# Fitting an antibody to a charged strand on a cupin protein

The chemical problem at this site was mixed charge. On this cupin domain-containing protein from a Chloroflexota bacterium, acidic side chains sat right beside arginines, so any charge an antibody brought in to pair with one could end up repelling its neighbour. Nothing here was measured in a lab: both the structures and the binding effects were computational predictions.

Target sequence: MTGSNERLETSAWINPRQIAAAANVNGAVWSLTSSDLNMNVVVISADTPIQRHLNREVDVVVIAVAGEGIVLVDEDEYRLNPQEVLVIPVGAWRSVRPAGTSFSYMTIHRRRAGLWPTRKQ

Starting antibody Fv: VH: QVQLVQSGSEVKKPGASVKVSCKASGYDFKKSTISWVRQAPGQGLEWMGWIHILAGVTKYGNNLQGRVTVTTDTSTATAYMEVRSLTSDDTAVYYCARMGTPQLILTRTVWGQGTLVTVSS VL: DVVMTQSPLSLPVTLGQPASISCRSSQSLLTTDGSNLLNWFQQRPGQSPRRLIYKASERDSGVPDRFSGSGSGTTFTLKISRVEAEDVGIYYCMQNYQWPLTFGQGTKVEIK

This is the structural model for those sequences.
Amino acid sequence: MTGSNERLETSAWINPRQIAAAANVNGAVWSLTSSDLNMNVVVISADTPIQRHLNREVDVVVIAVAGEGIVLVDEDEYRLNPQEVLVIPVGAWRSVRPAGTSFSYMTIHRRRAGLWPTRKQ
Amino acid sequence: QVQLVQSGSEVKKPGASVKVSCKASGYDFKKSTISWVRQAPGQGLEWMGWIHILAGVTKYGNNLQGRVTVTTDTSTATAYMEVRSLTSDDTAVYYCARMGTPQLILTRTVWGQGTLVTVSS
Amino acid sequence: DVVMTQSPLSLPVTLGQPASISCRSSQSLLTTDGSNLLNWFQQRPGQSPRRLIYKASERDSGVPDRFSGSGSGTTFTLKISRVEAEDVGIYYCMQNYQWPLTFGQGTKVEIK
Repeated sequence: MTGSNERLETSAWINPRQIAAAANVNGAVWSLTSSDLNMNVVVISADTPIQRHLNREVDVVVIAVAGEGIVLVDEDEYRLNPQEVLVIPVGAWRSVRPAGTSFSYMTIHRRRAGLWPTRKQ
Repeated sequence: QVQLVQSGSEVKKPGASVKVSCKASGYDFKKSTISWVRQAPGQGLEWMGWIHILAGVTKYGNNLQGRVTVTTDTSTATAYMEVRSLTSDDTAVYYCARMGTPQLILTRTVWGQGTLVTVSS
Repeated sequence: DVVMTQSPLSLPVTLGQPASISCRSSQSLLTTDGSNLLNWFQQRPGQSPRRLIYKASERDSGVPDRFSGSGSGTTFTLKISRVEAEDVGIYYCMQNYQWPLTFGQGTKVEIK
């Protein structure tokens, strides 16, 4: 495939907690997109939850970074503390909110064939 | 349609072990958790243990630590609970249940029908 | 362990009259989002337990509205506004705030 510029050529490393702590805005505050992976560090506040939505394409790994988060997956509520991991299957409805004032987390999922991102803002 | 169906009653001698089965149907067993609760005759409910099926992580009640093991077989959608070194104090009805945890708030719960284990002294 | 203490342990009631069961926890069950991780179960004679209430006040689907839960922190109440014959059984509070999960002793409700 000519024209793919998203293949990683060197190692990438981050400290998600430092990235989240340095952020002065909500939303995806750091992202990495490659031919194989999408990764995000996300910061949300009680005023800016992730509204209920469906992902029809991929499983999503959610890793709690700072604060306590509440993730609804279809009918059930998952309460995540830092270092805890939730895998949300493709086809499940999900929403995310902080339990307190803010919540920071990382998402990881595979990338579809093709070059456009699957992440929603 | 969601069901937990347990193995039949058992009579055991002191010092023996018992293994109770709990077969799940009507939901995705692998993505779930199971608790075990017992009830001695005329007595209250005692939570015994729990397993996160996908992760294989377990928790146990403090009164039975070391004698109780919970396991699963995902190919048959069956959870198991084993109690070793039985005494007459272990005579009880044993239940499997899908119930809430500190991390998981369920909108629907399910209980098995119970398995009477009698330990004759 | 969180100790759950119910009162009364035995509750004779008159059909059609209200009933009230108390549960106290040895520590707060209040989470950072304002939820109380306290559940109420009913066990009818000869049956498995069933959950009536979760998060202290949320009624499970299919549970009659004569059942209500209230309270916060360490003190909780289950009320039955008008007792019916099928309400006979043992009622348990249970906390899922921390491991291990723990139940109250149970309250036996019976018709006079």

Numbering ran sequentially along each chain, without an antibody numbering scheme. A script chose the changes, and each mutant was built on and compared with the best design so far, which I call the reference.

In the starting model, heavy Q103 and I105 in CDR-H3 made backbone hydrogen bonds with target R79 and E77, heavy L104 lay against target Y78, and heavy T107 and R108 engaged target E75. Light CDR-L1 reached target R79, R97 and the loop residues E68 and A99, while light K55 paired with target E77.

## CDR-L1 and the neighbouring loops

The heavy L104K + light T32S + light D33S mutant was predicted to bind the target far worse. In the reference, light T32 hydrogen-bonded to target E68, and light D33 formed salt bridges with target R79 and R97. Serine at 33 gave up that charge, while lysine at heavy 104 put a charge where leucine had met the ring of target Y78. The mutant had no reliable docked arrangement, and the loss could not be assigned to any one change.

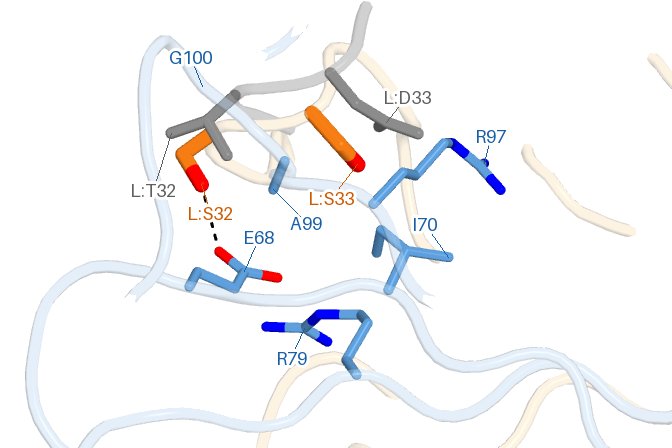
Light D33S and T32S near target E68, R79, R97 and A99, with old side chains in gray, new ones in orange and target residues in blue. Here and below, any dashes link polar atoms that lie close in one sampled model; only those that persist from model to model count as bonds in the text.

Light T32L seemed, by prediction, to help binding, and it became the reference. The hydrogen bond to target E68 gave way to leucine resting against target A99. Elsewhere, heavy I105 lost contact with target R79 and heavy R108 lost its salt bridge with target E75. My inference was that covering a small nonpolar patch was worth more than a hydrogen bond that water could easily replace.

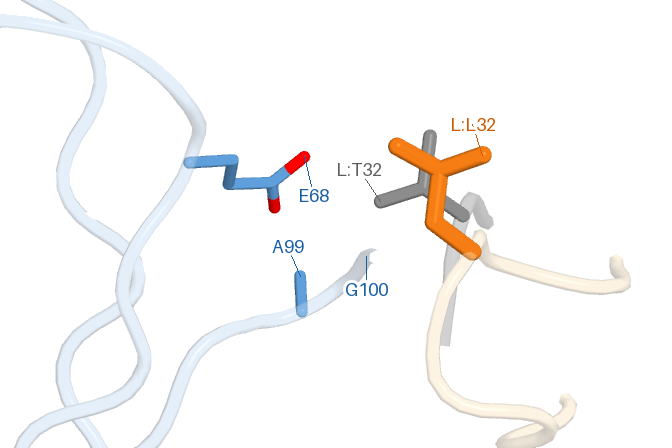
Light T32L beside target E68, A99 and G100.

Following heavy L104E + heavy T107S + light D33Q, the modelled complex was far less stable. Light D33 had been pairing with the arginines, touching target I70 and A99, and sharing a backbone hydrogen bond with A99. Glutamine was longer and neutral, so it could not supply salt bridges. Glutamate at heavy 104 added acid to an already acidic strand, and serine at 107 trimmed a side chain that had leaned on target E75. No dependable binding geometry emerged to separate these effects.

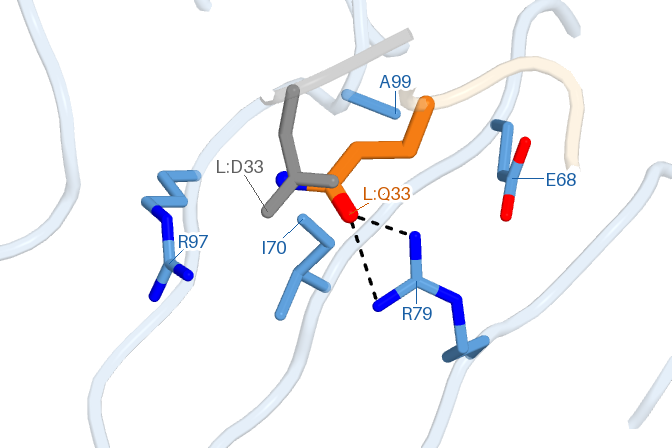
Light D33Q with target I70, R79, R97 and A99.

The light L32G mutant's predicted affinity was much lower than the reference's. Where leucine had covered target A99, glycine only grazed A99 and G100. Because this change came alone, it showed that position 32 mattered. The likely reason was the missing nonpolar surface, although glycine may also have loosened the loop carrying light D33.

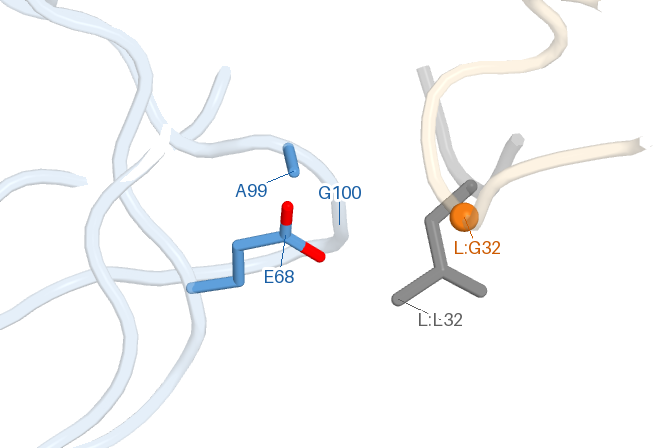
Light L32G next to target E68, A99 and G100.

With light W99F in place, computed binding was about the same, and the reference stayed as it was. Neither tryptophan nor phenylalanine at this CDR-L3 position made lasting contact with the target, which fitted the tolerance for a smaller aromatic ring.

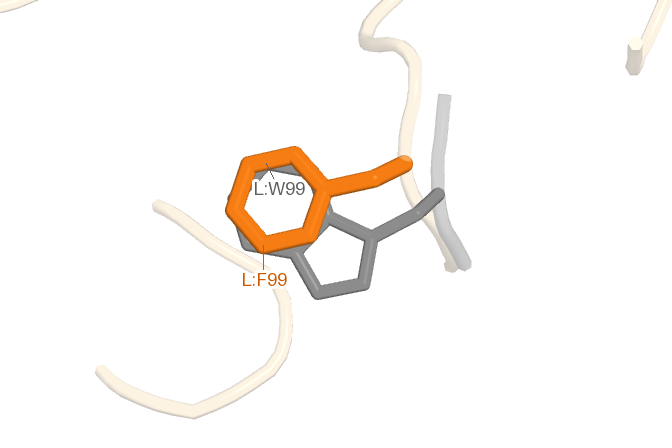
Light W99F, with no target residue close enough to draw.

## Around target Y78 and the arginines

The heavy Q103E + light L32Q + light D33R mutant was predicted to bind far worse. Heavy Q103 had bonded to target R79 through its backbone, which glutamate could in principle still do. The light-chain changes looked harsher: glutamine made the contact with target A99 polar, and arginine put a positive charge where aspartate had paired with R79 and R97. Repulsion was plausible, but the model gave no trustworthy placement in which to check it.

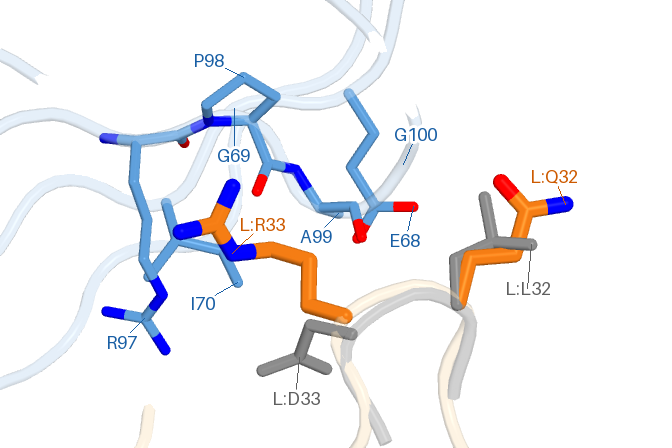
Light D33R and L32Q, overlaid on the reference pose, near target E68, I70, R97 and A99.

Heavy L104I + light D33S + light K55R seemed to hurt predicted binding badly. Isoleucine kept the hydrophobic character of the residue against target Y78, though with different branching. Arginine kept the charge of light K55, which had paired with target E77 while sitting near the like charges of R79 and R97. Losing the aspartate was the most drastic step chemically and so my first suspect, but the mutant could not be placed with confidence and the other changes were not cleared.

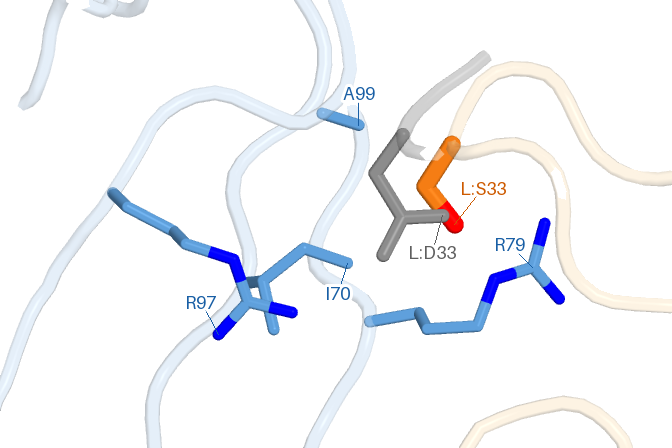
Light D33S among target I70, R79, R97 and A99.

After heavy L104F + light L32S + light D33G, the computed complex was much less stable. Phenylalanine might have suited target Y78, but it was bulkier than the leucine it replaced. Meanwhile CDR-L1 gave up both the leucine against target A99 and the acid facing the arginines. Without a well-defined complex, any benefit from the ring was impossible to see.

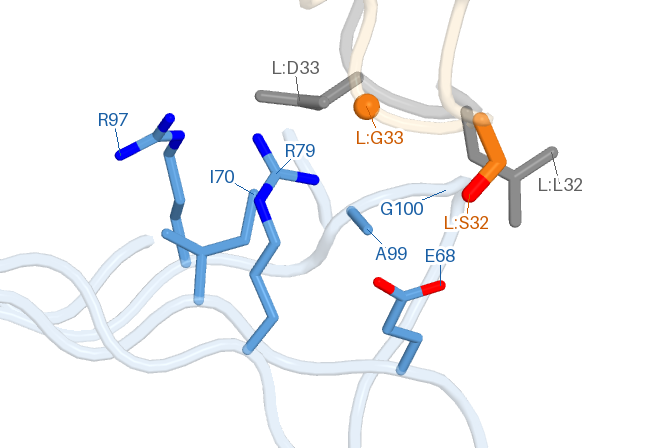
Light D33G and L32S, overlaid on the reference pose, with target I70, R79, R97 and A99.

For heavy L104K + light D33Y + light L37S, expected affinity was far below the reference's. Lysine again replaced the leucine on target Y78, and tyrosine put a large neutral ring in place of the compact acid at light 33. Light L37 had only brushed target R79, so it had little direct contact to lose. The docking was again too uncertain to show new contacts.

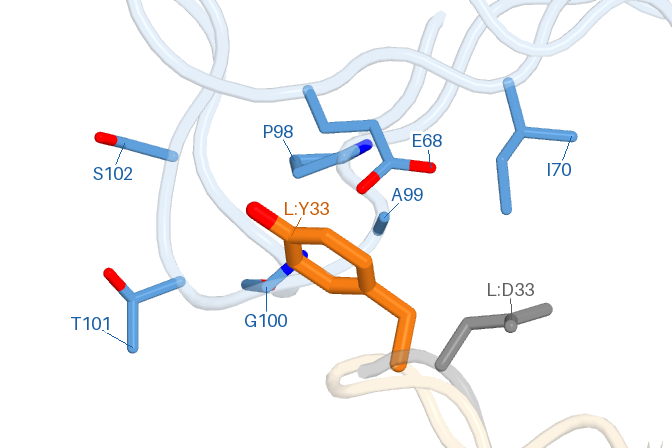
Light D33Y, overlaid on the reference pose, near target E68, I70, A99 and G100.

With heavy L104V + light L32M + light K55A in place, predicted binding was far weaker, and no convincing bound arrangement was found. Valine shortened the side chain facing target Y78, methionine offered target A99 a more flexible partner, and alanine removed the charge that had paired with target E77. Light D33 was untouched here, so keeping that aspartate was not enough by itself.

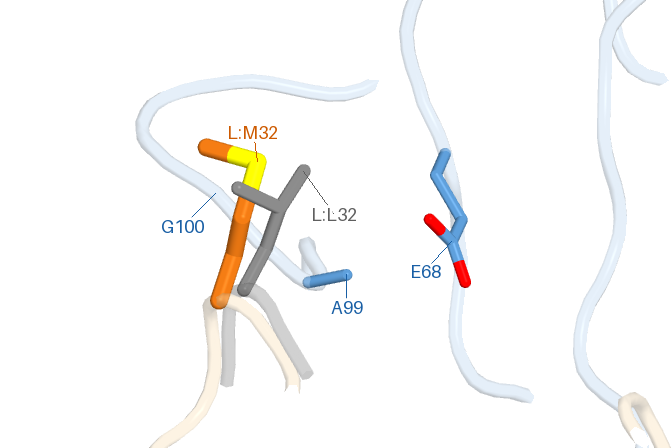
Light L32M, overlaid on the reference pose, beside target E68, A99 and G100.

## The acidic end of the strand and the outer loops

The heavy D28K + heavy T33G + heavy T107A mutant was predicted to bind better, and it became the reference. Positions 28 and 33 in CDR-H1 had no steady contact with the target before or after. Alanine at 107 kept threonine's contact with target E75 and its backbone hydrogen bond to D76, suggesting that the hydroxyl was dispensable. Heavy R108 also regained its salt bridge with E75. That pairing, or a more positive CDR-H1 facing an acidic stretch, could have explained the gain, but no change was tested alone.

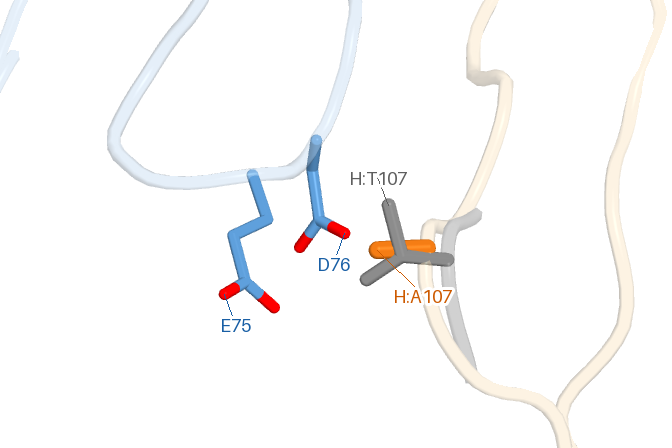
Heavy T107A with target E75 and D76.

Heavy K31Y + heavy M99I + light W99F appeared to hurt predicted binding. Heavy K31 had formed a salt bridge with target D76, whereas tyrosine merely skimmed Y78. Neither chain's position 99 held a steady target contact, old or new. CDR-H3 contacts also shifted: heavy P102 and L106 gained backbone hydrogen bonds with target R79 and E77, and L104 touched D76. However, heavy A107 lost its hold on E75 and D76, and light T31 lost its hydrogen bond to R79. The missing lysine charge was a reasonable suspect, though heavy M99I might have disturbed the loop.

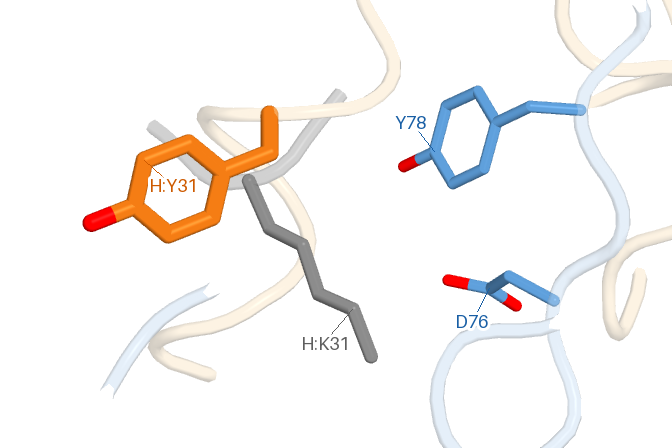
Heavy K31Y near target D76 and Y78.

Following heavy V57L + light D60S + light W99F, the predicted complex was about equally stable, so these changes were not carried forward. The positions lay in CDR-H2, CDR-L2 and CDR-L3, and none engaged the target consistently with either side chain.

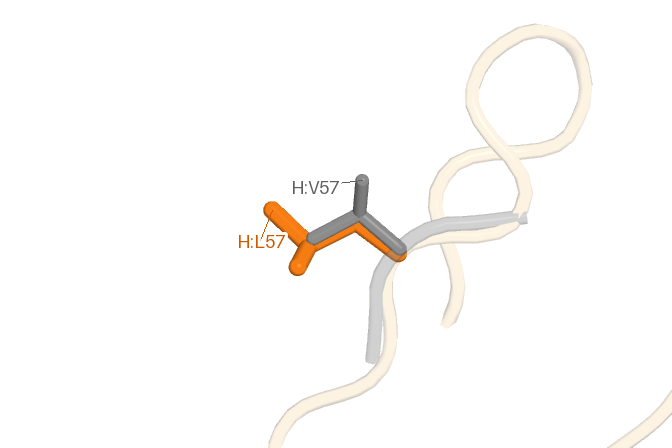
Heavy V57L, with no target residue near enough to show.

The heavy A55S + light L30V + light W99F mutant had a higher predicted affinity and became the reference. None of these residues made steady target contact before or after, so direct contacts did not explain the gain. Light D33 did cease to sit close to the like charge of target E77. Trimming nearby light L30 might have adjusted CDR-L1, but that was only a guess. Light W99F had made no evident difference when tried alone earlier.

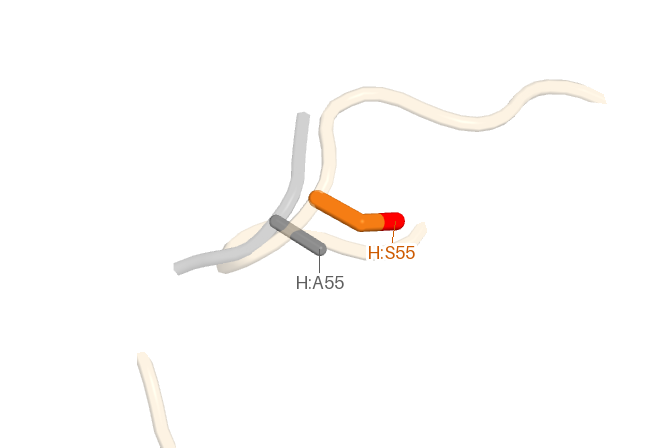
Heavy A55S, with no target residue within drawing range.

## The assembled interface

That last mutant was the best overall, predicted to bind far better than the start and with a confidently modelled interface. It carried heavy D28K + T33G + A55S + T107A and light L30V + T32L + W99F.

Final sequence: VH: QVQLVQSGSEVKKPGASVKVSCKASGYKFKKSGISWVRQAPGQGLEWMGWIHILSGVTKYGNNLQGRVTVTTDTSTATAYMEVRSLTSDDTAVYYCARMGTPQLILARTVWGQGTLVTVSS VL: DVVMTQSPLSLPVTLGQPASISCRSSQSLVTLDGSNLLNWFQQRPGQSPRRLIYKASERDSGVPDRFSGSGSGTTFTLKISRVEAEDVGIYYCMQNYQFPLTFGQGTKVEIK

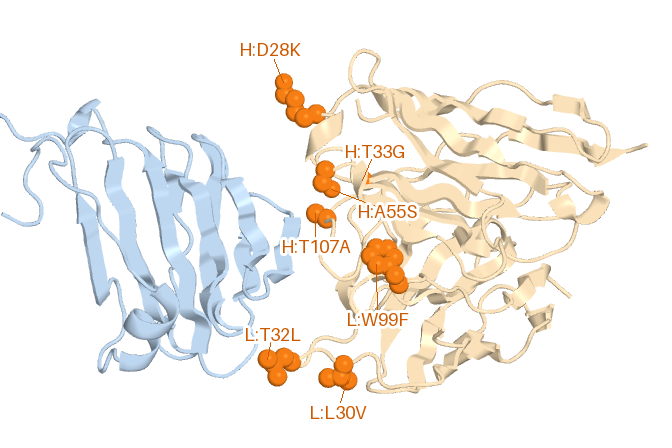
The whole final complex, with the target in pale blue, the antibody in pale orange and side chains differing from the start as orange spheres.

The predictions favored a CDR-H3 running along the target strand, with heavy Q103, I105 and A107 making backbone hydrogen bonds to R79, E77 and D76. A small side chain sufficed at heavy 107, and leucine at heavy 104 lay against Y78. They also favored charges matched locally: heavy R108 to target E75, heavy K31 to D76, light K55 to E77, and light D33 to R79 and R97. Light T31 and S35 added hydrogen bonds to R79. The clearest single-position preference was leucine at light 32, covering target A99 and G100.

The predictions argued against stripping light 32 down to glycine and, less directly, against giving up the charge at heavy 31. Every mutant that replaced light D33 or heavy L104 was predicted to fare far worse, but always with other changes present, so both were sensible to keep without being shown to be individually essential.